# Mutating a nanobody against an Alicyclobacillus 3D domain-containing protein

The starting design is a 119-residue nanobody (VHH) that sits across a largely hydrophobic set of strands on a 3D domain-containing protein from Alicyclobacillus. All structures and binding outcomes here are computed, with no experiment behind them.

Target sequence: MQKESDSSADLEPLGHFTVTAYALTVQSTGKSPGMPGFGITASGSHAHVGRTVAVDPTVIPIGSLIFIDLPGVGWRLAEDTGGAIKGHHIDLLLPSDSKALKFGIKHGVKVYTMSR

Starting nanobody: QVQLQESGGGLVQAGGSLRLSCAASGSISDLDFVGWYRQAPGKLRELVAAITSDGRTIYADSVKGRFTISRDNAKNTVYLQMNSLKAEDTAVYYCNAVTYEGGVFEQYWGQGTQVTVSS

Predicted starting complex, target first:
Amino acid sequence: MQKESDSSADLEPLGHFTVTAYALTVQSTGKSPGMPGFGITASGSHAHVGRTVAVDPTVIPIGSLIFIDLPGVGWRLAEDTGGAIKGHHIDLLLPSDSKALKFGIKHGVKVYTMSR
Amino acid sequence: QVQLQESGGGLVQAGGSLRLSCAASGSISDLDFVGWYRQAPGKLRELVAAITSDGRTIYADSVKGRFTISRDNAKNTVYLQMNSLKAEDTAVYYCNAVTYEGGVFEQYWGQGTQVTVSS
């Protein structure tokens, strides 16, 4: 059986984005551990620090693999949404509210998508 | 599973050149993205350059015009040619590869090679 060669990828610029951060806490999500839906992304997957970001799906389709040109960030999977996450805005999942606060807001961040 | 092995690091004077190599255990044509990152002491790891399976490239603004990434599929190797080196380029340089197939995202990292630029 031939391996799927459609894994050849084009890296397409999506433009410049504002990047913020969130954590899986009541303060960030409105849900506590043990509540229905805690840790479940808009795609139905479990959220993972180091993988998951929230996006505006009209700009970045859910399921897109993107590269965020920020030190310490890099590749992320567009798995989630949020009411305040619209347009050229990405919300980066971090391990805690204090790390999310320390991250702050990054403007003018270059973002690329892997087209398939 | 992919294993990455960097080579070519070392000590070089400012203005000099080095060529880094990243050899992959599998075919590099099967990797969607191969690139170089660097991390200086006390800093976060940052992208330096990357190349896709079809040859498209990205460069950090700080290295554009000085660094060139290339690939040799026959040798399963990705190269980073670093010219006009500056003290600010001193860091551990890591090779990275990415696959994304059927919704499965994976990253692979080498162990790193030290580049030290003296003035």

Numbering runs sequentially along each chain and follows no antibody scheme. The nanobody's Phe33, Ile58, Val98, Tyr100 and Phe105 cover a target patch that includes Leu11, Leu65, Trp75, Leu77, Tyr112 and Met114. Its framework joins in, with Leu44 against target Pro71 and Leu47 against target Phe67. Two salt bridges link binder Asp32 to target Arg116 and binder Asp61 to target Lys110.

Every mutation is in the nanobody, and each mutant is compared with its parent, the best design up to that point.

## Mutant 1: Arg56Tyr

Arg56, in CDR2, only grazes the target's Asp10, Leu11 and Glu12. For the Arg56Tyr variant, predicted affinity declines sharply. No reliable pose emerges. With two acidic target residues nearby, the positive charge may matter more than those light contacts suggest.

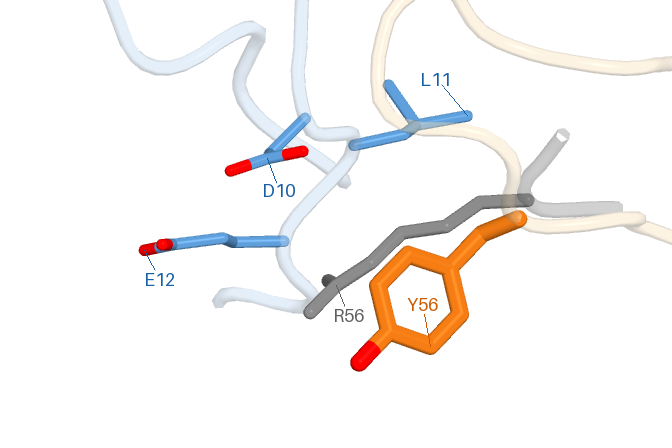
Arg56Tyr overlaid on the parent's pose near target Asp10, Leu11 and Glu12, with the old side chain gray, the new one orange and target residues blue. The close-ups each come from a single predicted structure, whose polar contacts are dashed; the text counts only contacts that most of the models share.

## Mutant 2: Thr52Lys, Asp54Tyr, Val98Ile, Tyr100Trp

In CDR2, Thr52 brushes target Leu11 and Asp54 has no stable partner. In CDR3, Val98 rests on target Trp75, while Tyr100 lies against the target's Leu65 and Leu77 and hydrogen-bonds to its Gly63 backbone and Arg116.

This set is flagged for a large predicted affinity loss. The binder cannot be placed with confidence. All four side chains grow, so crowding is plausible, but no single mutation can be blamed.

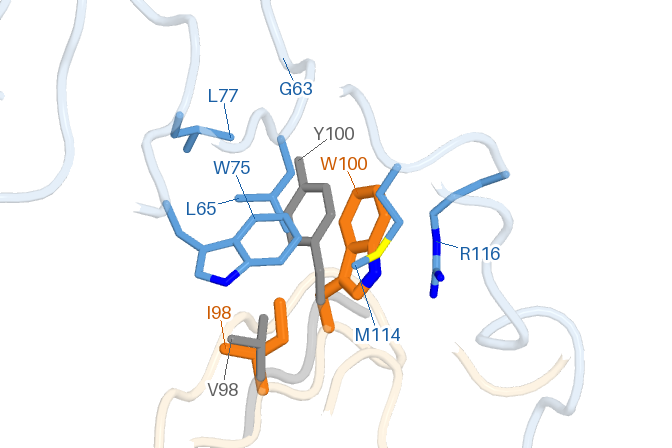
Tyr100Trp and Val98Ile overlaid on the parent's pose near target Gly63, Leu65, Trp75 and Leu77.

## Mutant 3: Phe33Met, Ile58Val, Tyr100Arg, Glu101Tyr

Phe33, in CDR1, contacts the target's Leu11, Trp75 and Met114, and Ile58, in CDR2, contacts its Leu11 and Tyr112. Tyr100 covers target Leu65 and Leu77, and Glu101 just reaches target Arg116.

After these mutations, the binder is predicted to hold on far more loosely than the parent. There is no dependable pose. Removing two rings and putting a charge beside leucines could spoil the hydrophobic fit.

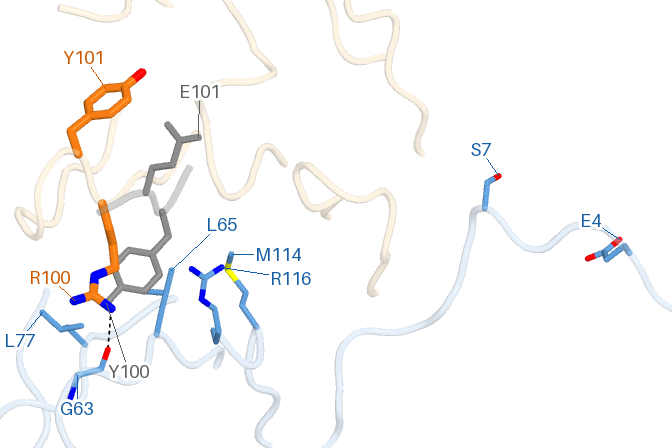
Tyr100Arg and Glu101Tyr near target Leu65, Leu77, Met114 and Arg116.

## Mutant 4: Asp30Tyr, Phe33Tyr, Ser53Val, Asp54Glu

Of these CDR1 and CDR2 residues, only Phe33 has steady contacts, with target Leu11, Trp75 and Met114. Predicted affinity declines for this variant, and its pose is uncertain. Burying a tyrosine hydroxyl may be costly, though the other three mutations could equally be responsible.

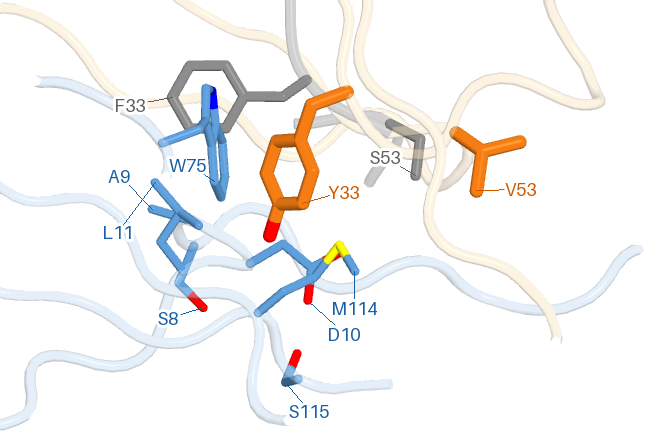
Phe33Tyr and Ser53Val near target Ala9, Leu11, Trp75 and Met114.

## Mutant 5: Phe105Arg

Phe105, in CDR3, lies against the target's Arg51, Leu65 and Trp75. The prediction flags a large affinity loss, with no trustworthy pose. Arginine probably fails to replace the ring's nonpolar surface, and it may also be repelled by target Arg51.

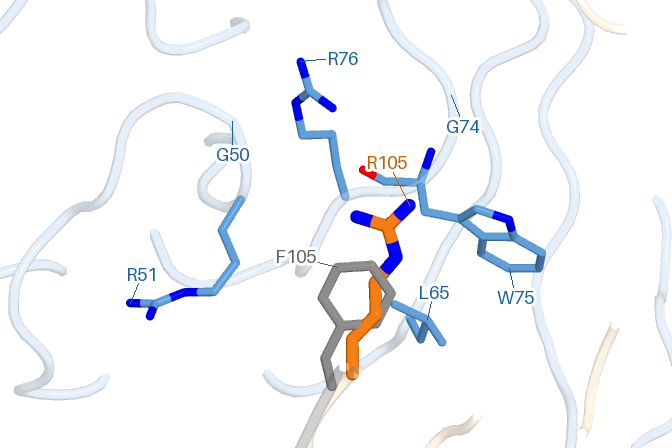
Phe105Arg overlaid on the parent's pose near target Arg51, Leu65 and Trp75.

## Mutant 6: Arg56Leu

Arg56 still makes only glancing contact with target Asp10, Leu11 and Glu12. After Arg56Leu, the modelled grip is looser than the parent's, and the pose is unresolved. Like tyrosine, leucine offers no positive charge to this acidic stretch, which may explain both results.

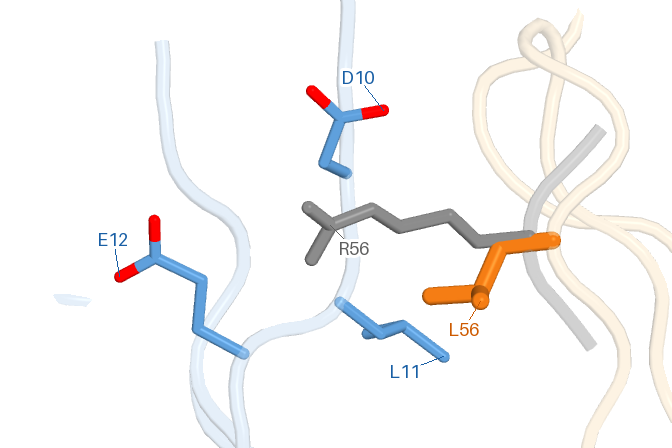
Arg56Leu beside target Asp10, Leu11 and Glu12.

## Mutant 7: Ile58Leu

Ile58 sits against target Leu11 and Tyr112. For the Ile58Leu variant, predicted affinity improves. Leu58 keeps both contacts and also reaches target Phe67. Leucine is the same size but branches farther from the backbone, which seems to suit this hydrophobic spot. This mutant becomes the parent.

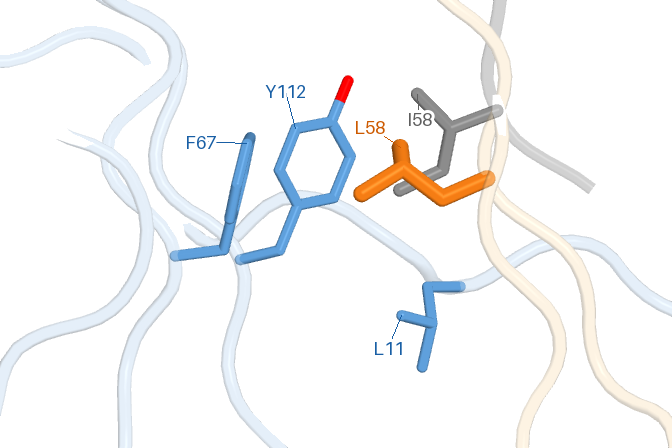
Ile58Leu among target Leu11, Phe67 and Tyr112.

## Mutant 8: Phe33Leu, Thr57Ile, Tyr100Phe, Phe105Val

In the new parent, Thr57 of CDR2 shares a backbone hydrogen bond with target Leu11. Phe33, Tyr100 and Phe105 cover the hydrophobic patch, with Tyr100 also bonding to the target's Gly63 backbone.

The flag here is a large predicted loss of affinity. Ile57 adds a contact with target Ser8 and a backbone bond to Ala9. However, Leu33 misses target Leu11, Phe100 loses the Gly63 bond, and Val105 trades target Leu65 and Trp75 for Leu77. Binder Val98 also leaves target Trp75. Thinner coverage of the patch probably outweighs the additions.

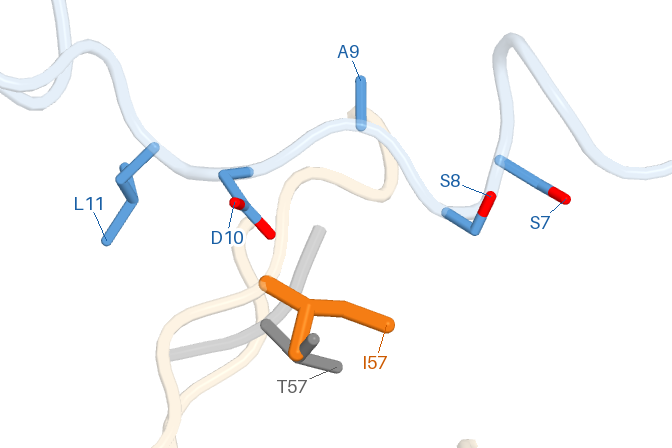
Thr57Ile alongside target Ser8, Ala9 and Leu11.

## Mutant 9: Thr52Leu

Thr52 touches target Met114 in this parent. After Thr52Leu, the binder is expected to hold on much more weakly. Leu52 contacts target Leu11 instead, and binder Phe33 loses Met114 too. The larger side chain may disturb the neighboring packing.

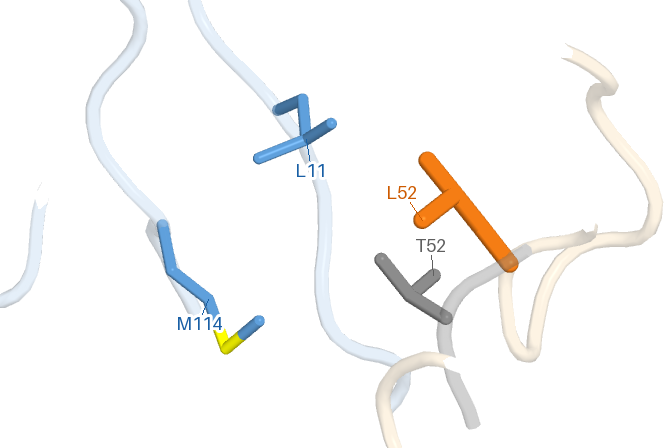
Thr52Leu near target Leu11 and Met114.

## Mutant 10: Arg56Asn

Arg56 now lies along target Ala9 and Leu11 and hydrogen-bonds to target Ser115. Predicted affinity drops steeply for the Arg56Asn variant, which has no convincing pose. Polarity alone appears insufficient, since asparagine lacks both arginine's reach and its charge.

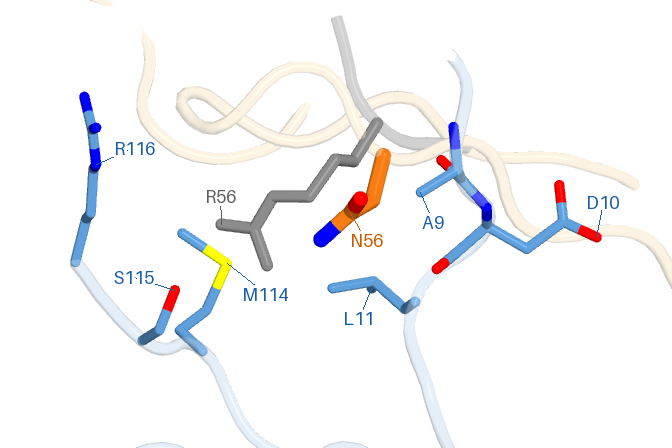
Arg56Asn overlaid on the parent's pose near target Ala9, Leu11 and Ser115.

## Mutant 11: Asp54Ser

Asp54 forms a salt bridge with target Arg116 in this parent. Asp54Ser is flagged for a large predicted affinity gain.

The pose shifts. Ser54 hydrogen-bonds to the target's Ala9 backbone, partly through its own backbone, and nestles against target Asp10. Binder Asp32 takes over the Arg116 bridge and touches target Ala9 and Met114. Meanwhile, binder Phe33 loses Met114 and binder Thr57 loses its backbone bond to Leu11.

A small neutral residue can probably approach target Asp10 where another aspartate would be repelled. This mutant becomes the parent.

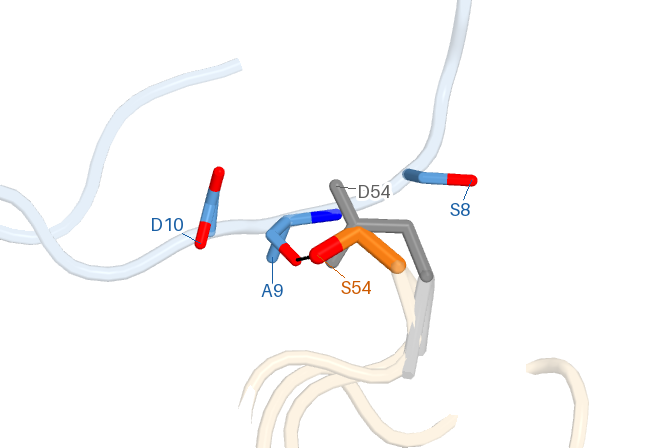
Asp54Ser near target Ser8, Ala9 and Asp10, with the old binder overlaid on the new pose.

## Mutant 12: Asp32Asn, Phe33Trp, Asn96Asp, Tyr100Trp

Asp32 has the contacts just described, Phe33 rests only on target Trp75, and Asn96 in CDR3 skims that same ring. Tyr100 covers target Leu65 and Leu77 and bonds to target Gly63 and Arg116.

After these mutations, the binder is predicted to hold on more tightly than the parent. Trp33 spans target Leu11, Phe67 and Trp75, while Trp100 covers Leu65, Leu77 and Met114 without the tyrosine's hydrogen bonds. Asn32 keeps only target Met114, and Asp96 remains marginal. Binder Thr52 and Ser53 lose their bonds to the target's Ala9 backbone.

Broader aromatic coverage may outweigh the lost polar contacts, but no mutation is isolated. Tyr100Trp also appeared in mutant 2, so that loss did not rule it out. All four mutations carry into the new parent.

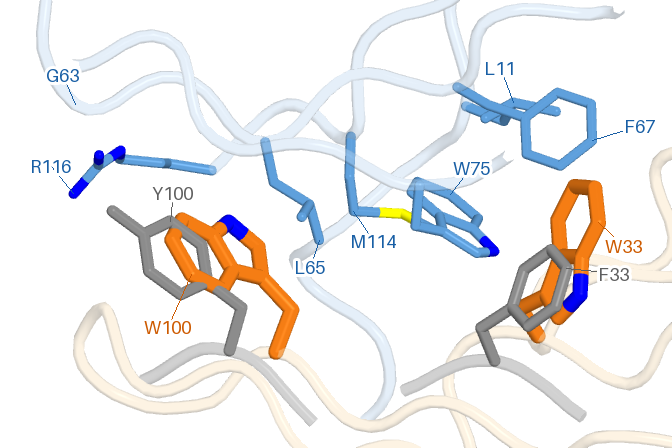
Tyr100Trp and Phe33Trp near target Leu11, Leu65, Phe67, Trp75 and Met114.

## Mutant 13: Thr52Val, Ser54Asp, Val98Tyr, Gln107Trp

Thr52 now touches target Leu11, and Ser54 hydrogen-bonds to target Asp10. Val98 rests on target Trp75, which Gln107 in CDR3 scarcely reaches.

For this variant, computed affinity falls sharply, and no clear pose is found. Restoring Asp54 undoes an earlier gain, and two more large rings might crowd target Trp75.

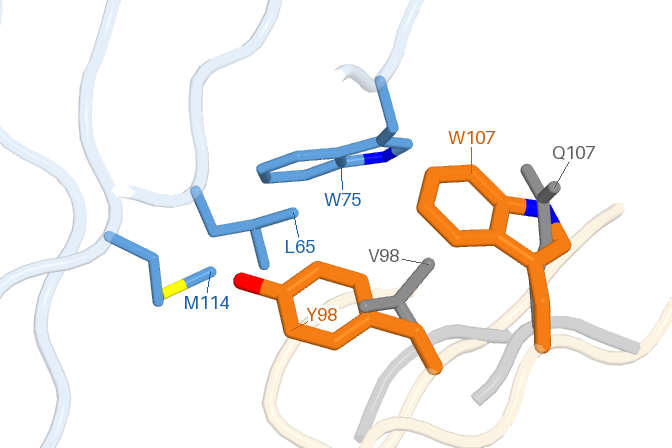
Val98Tyr and Gln107Trp overlaid on the parent's pose near target Leu65, Trp75 and Met114.

## Mutant 14: Ser54His, Leu58Pro, Val98Pro, Trp100Asn

Ser54 bonds to target Asp10, and Leu58 contacts target Leu11 and Tyr112. Val98 and Trp100 together cover target Trp75, Leu65, Leu77 and Met114.

The prediction flags a major affinity loss and gives no reliable placement. Two prolines could distort the backbone, and asparagine offers little of tryptophan's nonpolar surface, but these effects cannot be separated.

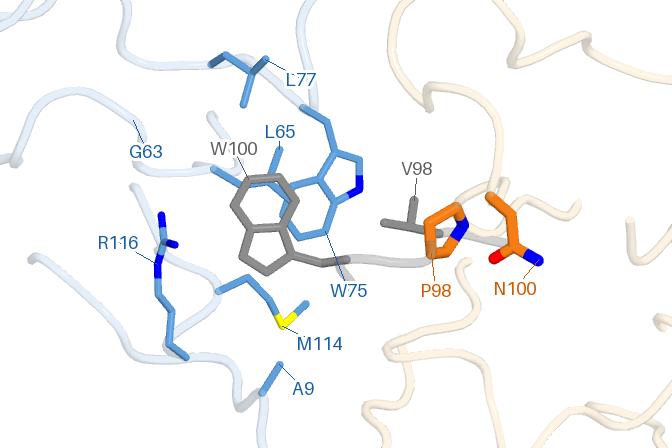
Trp100Asn and Val98Pro overlaid on the parent's pose near target Leu65, Trp75, Leu77 and Met114.

## Mutant 15: Ser29Thr, Arg56Lys, Leu58Ile, Asp96Asn

Ser29, in CDR1, has no steady partner, and Asp96 grazes target Trp75. Arg56 now forms a salt bridge with target Asp10 and bonds to the Leu11 backbone. Leu58 touches target Leu11 and Tyr112.

After these conservative swaps, the modelled hold is looser than the parent's. Lys56 keeps arginine's interactions and adds a bridge to target Glu12, while the other three positions keep their contact patterns. The contacts don't explain the loss, although reversing Ile58Leu may contribute.

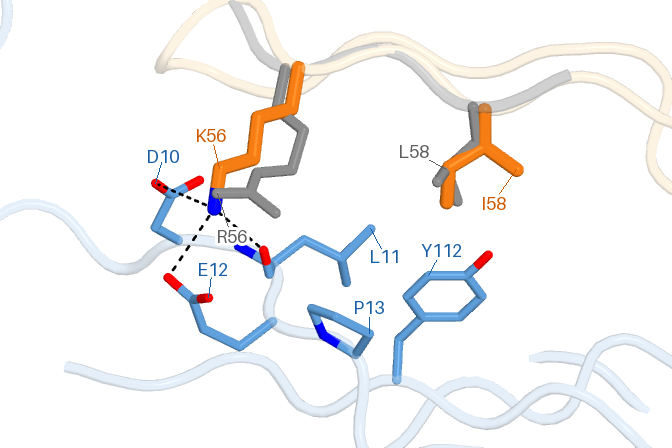
Arg56Lys and Leu58Ile near target Asp10, Leu11, Glu12 and Tyr112.

## Mutant 16: Thr52Arg

Thr52 lies against target Leu11. For the Thr52Arg variant, predicted affinity declines. Arg52 keeps that contact, reaches target Asp10 and bonds to the Leu11 backbone, so the contacts alone don't account for the result. As with leucine, the extra bulk may fit poorly.

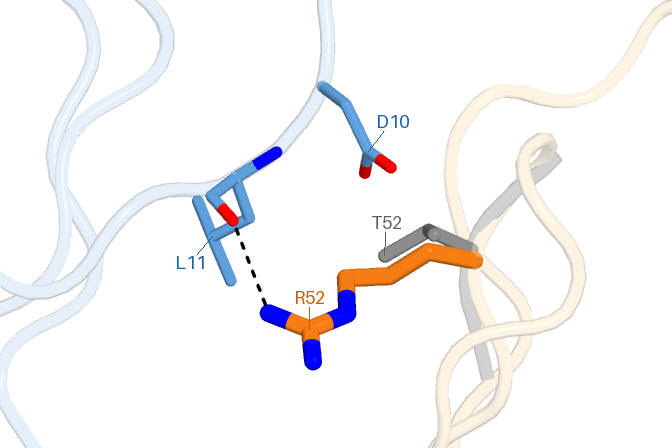
Thr52Arg beside target Asp10 and Leu11.

## Mutant 17: Ser54Asn

Ser54 hydrogen-bonds to target Asp10. Ser54Asn is flagged as making little difference to predicted affinity. Asn54 bonds to the target's Ala9 backbone instead, suggesting that either compact, neutral polar residue can serve. The parent keeps Ser54.

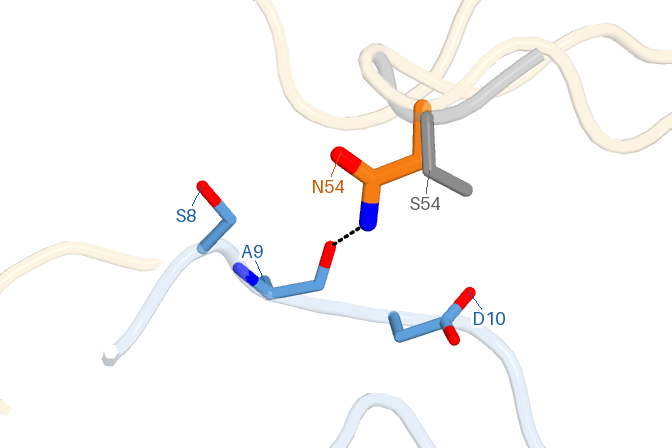
Ser54Asn near target Ser8, Ala9 and Asp10.

## Mutant 18: Asn32Phe, Ser53Glu, Asp96Leu, Trp100Ile

Asn32 touches target Met114, and Trp100 covers target Leu65, Leu77 and Met114. Ser53 brushes target Ser7 and Ala9, while Asp96 skims target Trp75.

After these mutations, the binder is predicted to hold on far more loosely, and it adopts a different pose. Phe32 has no stable partner, Glu53 bonds to target His48, Leu96 meets target Leu65, and Ile100 moves to target Gly50 and Arg51. Losing the large ring may help dislodge CDR3, though any of the four could contribute.

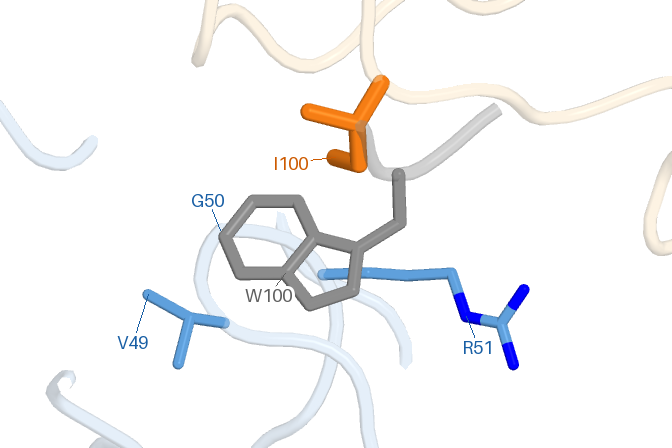
Trp100Ile near target Val49, Gly50 and Arg51, with the old binder overlaid on the new pose.

## The final design and what the target favors

The best design overall is mutant 12, which carries Asp32Asn, Phe33Trp, Asp54Ser, Ile58Leu, Asn96Asp and Tyr100Trp. Its interface is confidently modelled, and its predicted binding is far better than that of the starting design.

Final nanobody: QVQLQESGGGLVQAGGSLRLSCAASGSISDLNWVGWYRQAPGKLRELVAAITSSGRTLYADSVKGRFTISRDNAKNTVYLQMNSLKAEDTAVYYCDAVTWEGGVFEQYWGQGTQVTVSS

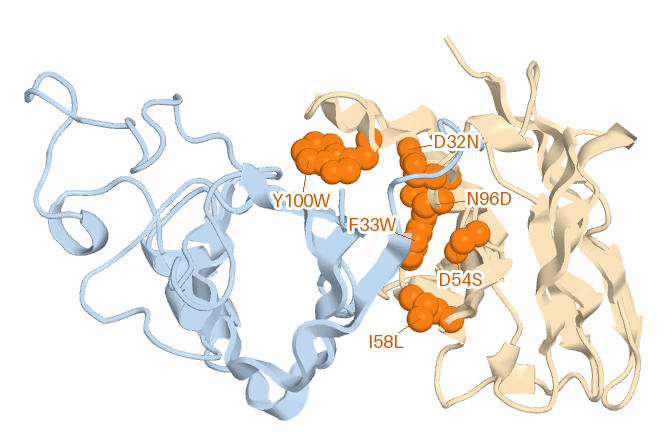
The final complex, with the target pale blue, the binder pale orange and side chains that differ from the start as orange spheres.

The predictions favor broad hydrophobic coverage of the target's strands. Binder positions 33, 100 and 105 suit large aromatics, here two tryptophans and a phenylalanine, which cover target Leu11, Leu65, Phe67, Trp75, Leu77 and Met114. The tryptophans' individual contributions remain unresolved. Binder Val98 adds contact with target Trp75, and leucine is preferred to isoleucine at binder position 58, beside target Leu11 and Tyr112.

Around target Asp10, the predictions favor arginine at binder position 56, neutral serine or asparagine at 54, and the compact threonine at 52.

The unmutated framework supplies the rest. Binder Tyr37 and Leu47 meet target Phe67, Leu44 and Glu46 meet target Pro71, and Arg45 shares a backbone bond with target Gly72. Binder Asp61 pairs with target Lys110, although binder Lys64 puts a like charge nearby.

The predictions argue against an acid at binder position 54, an uncharged residue at 56, bulk at 52 and arginine at 105. They also disfavor shrinking the aromatics, though that evidence comes from combined mutations.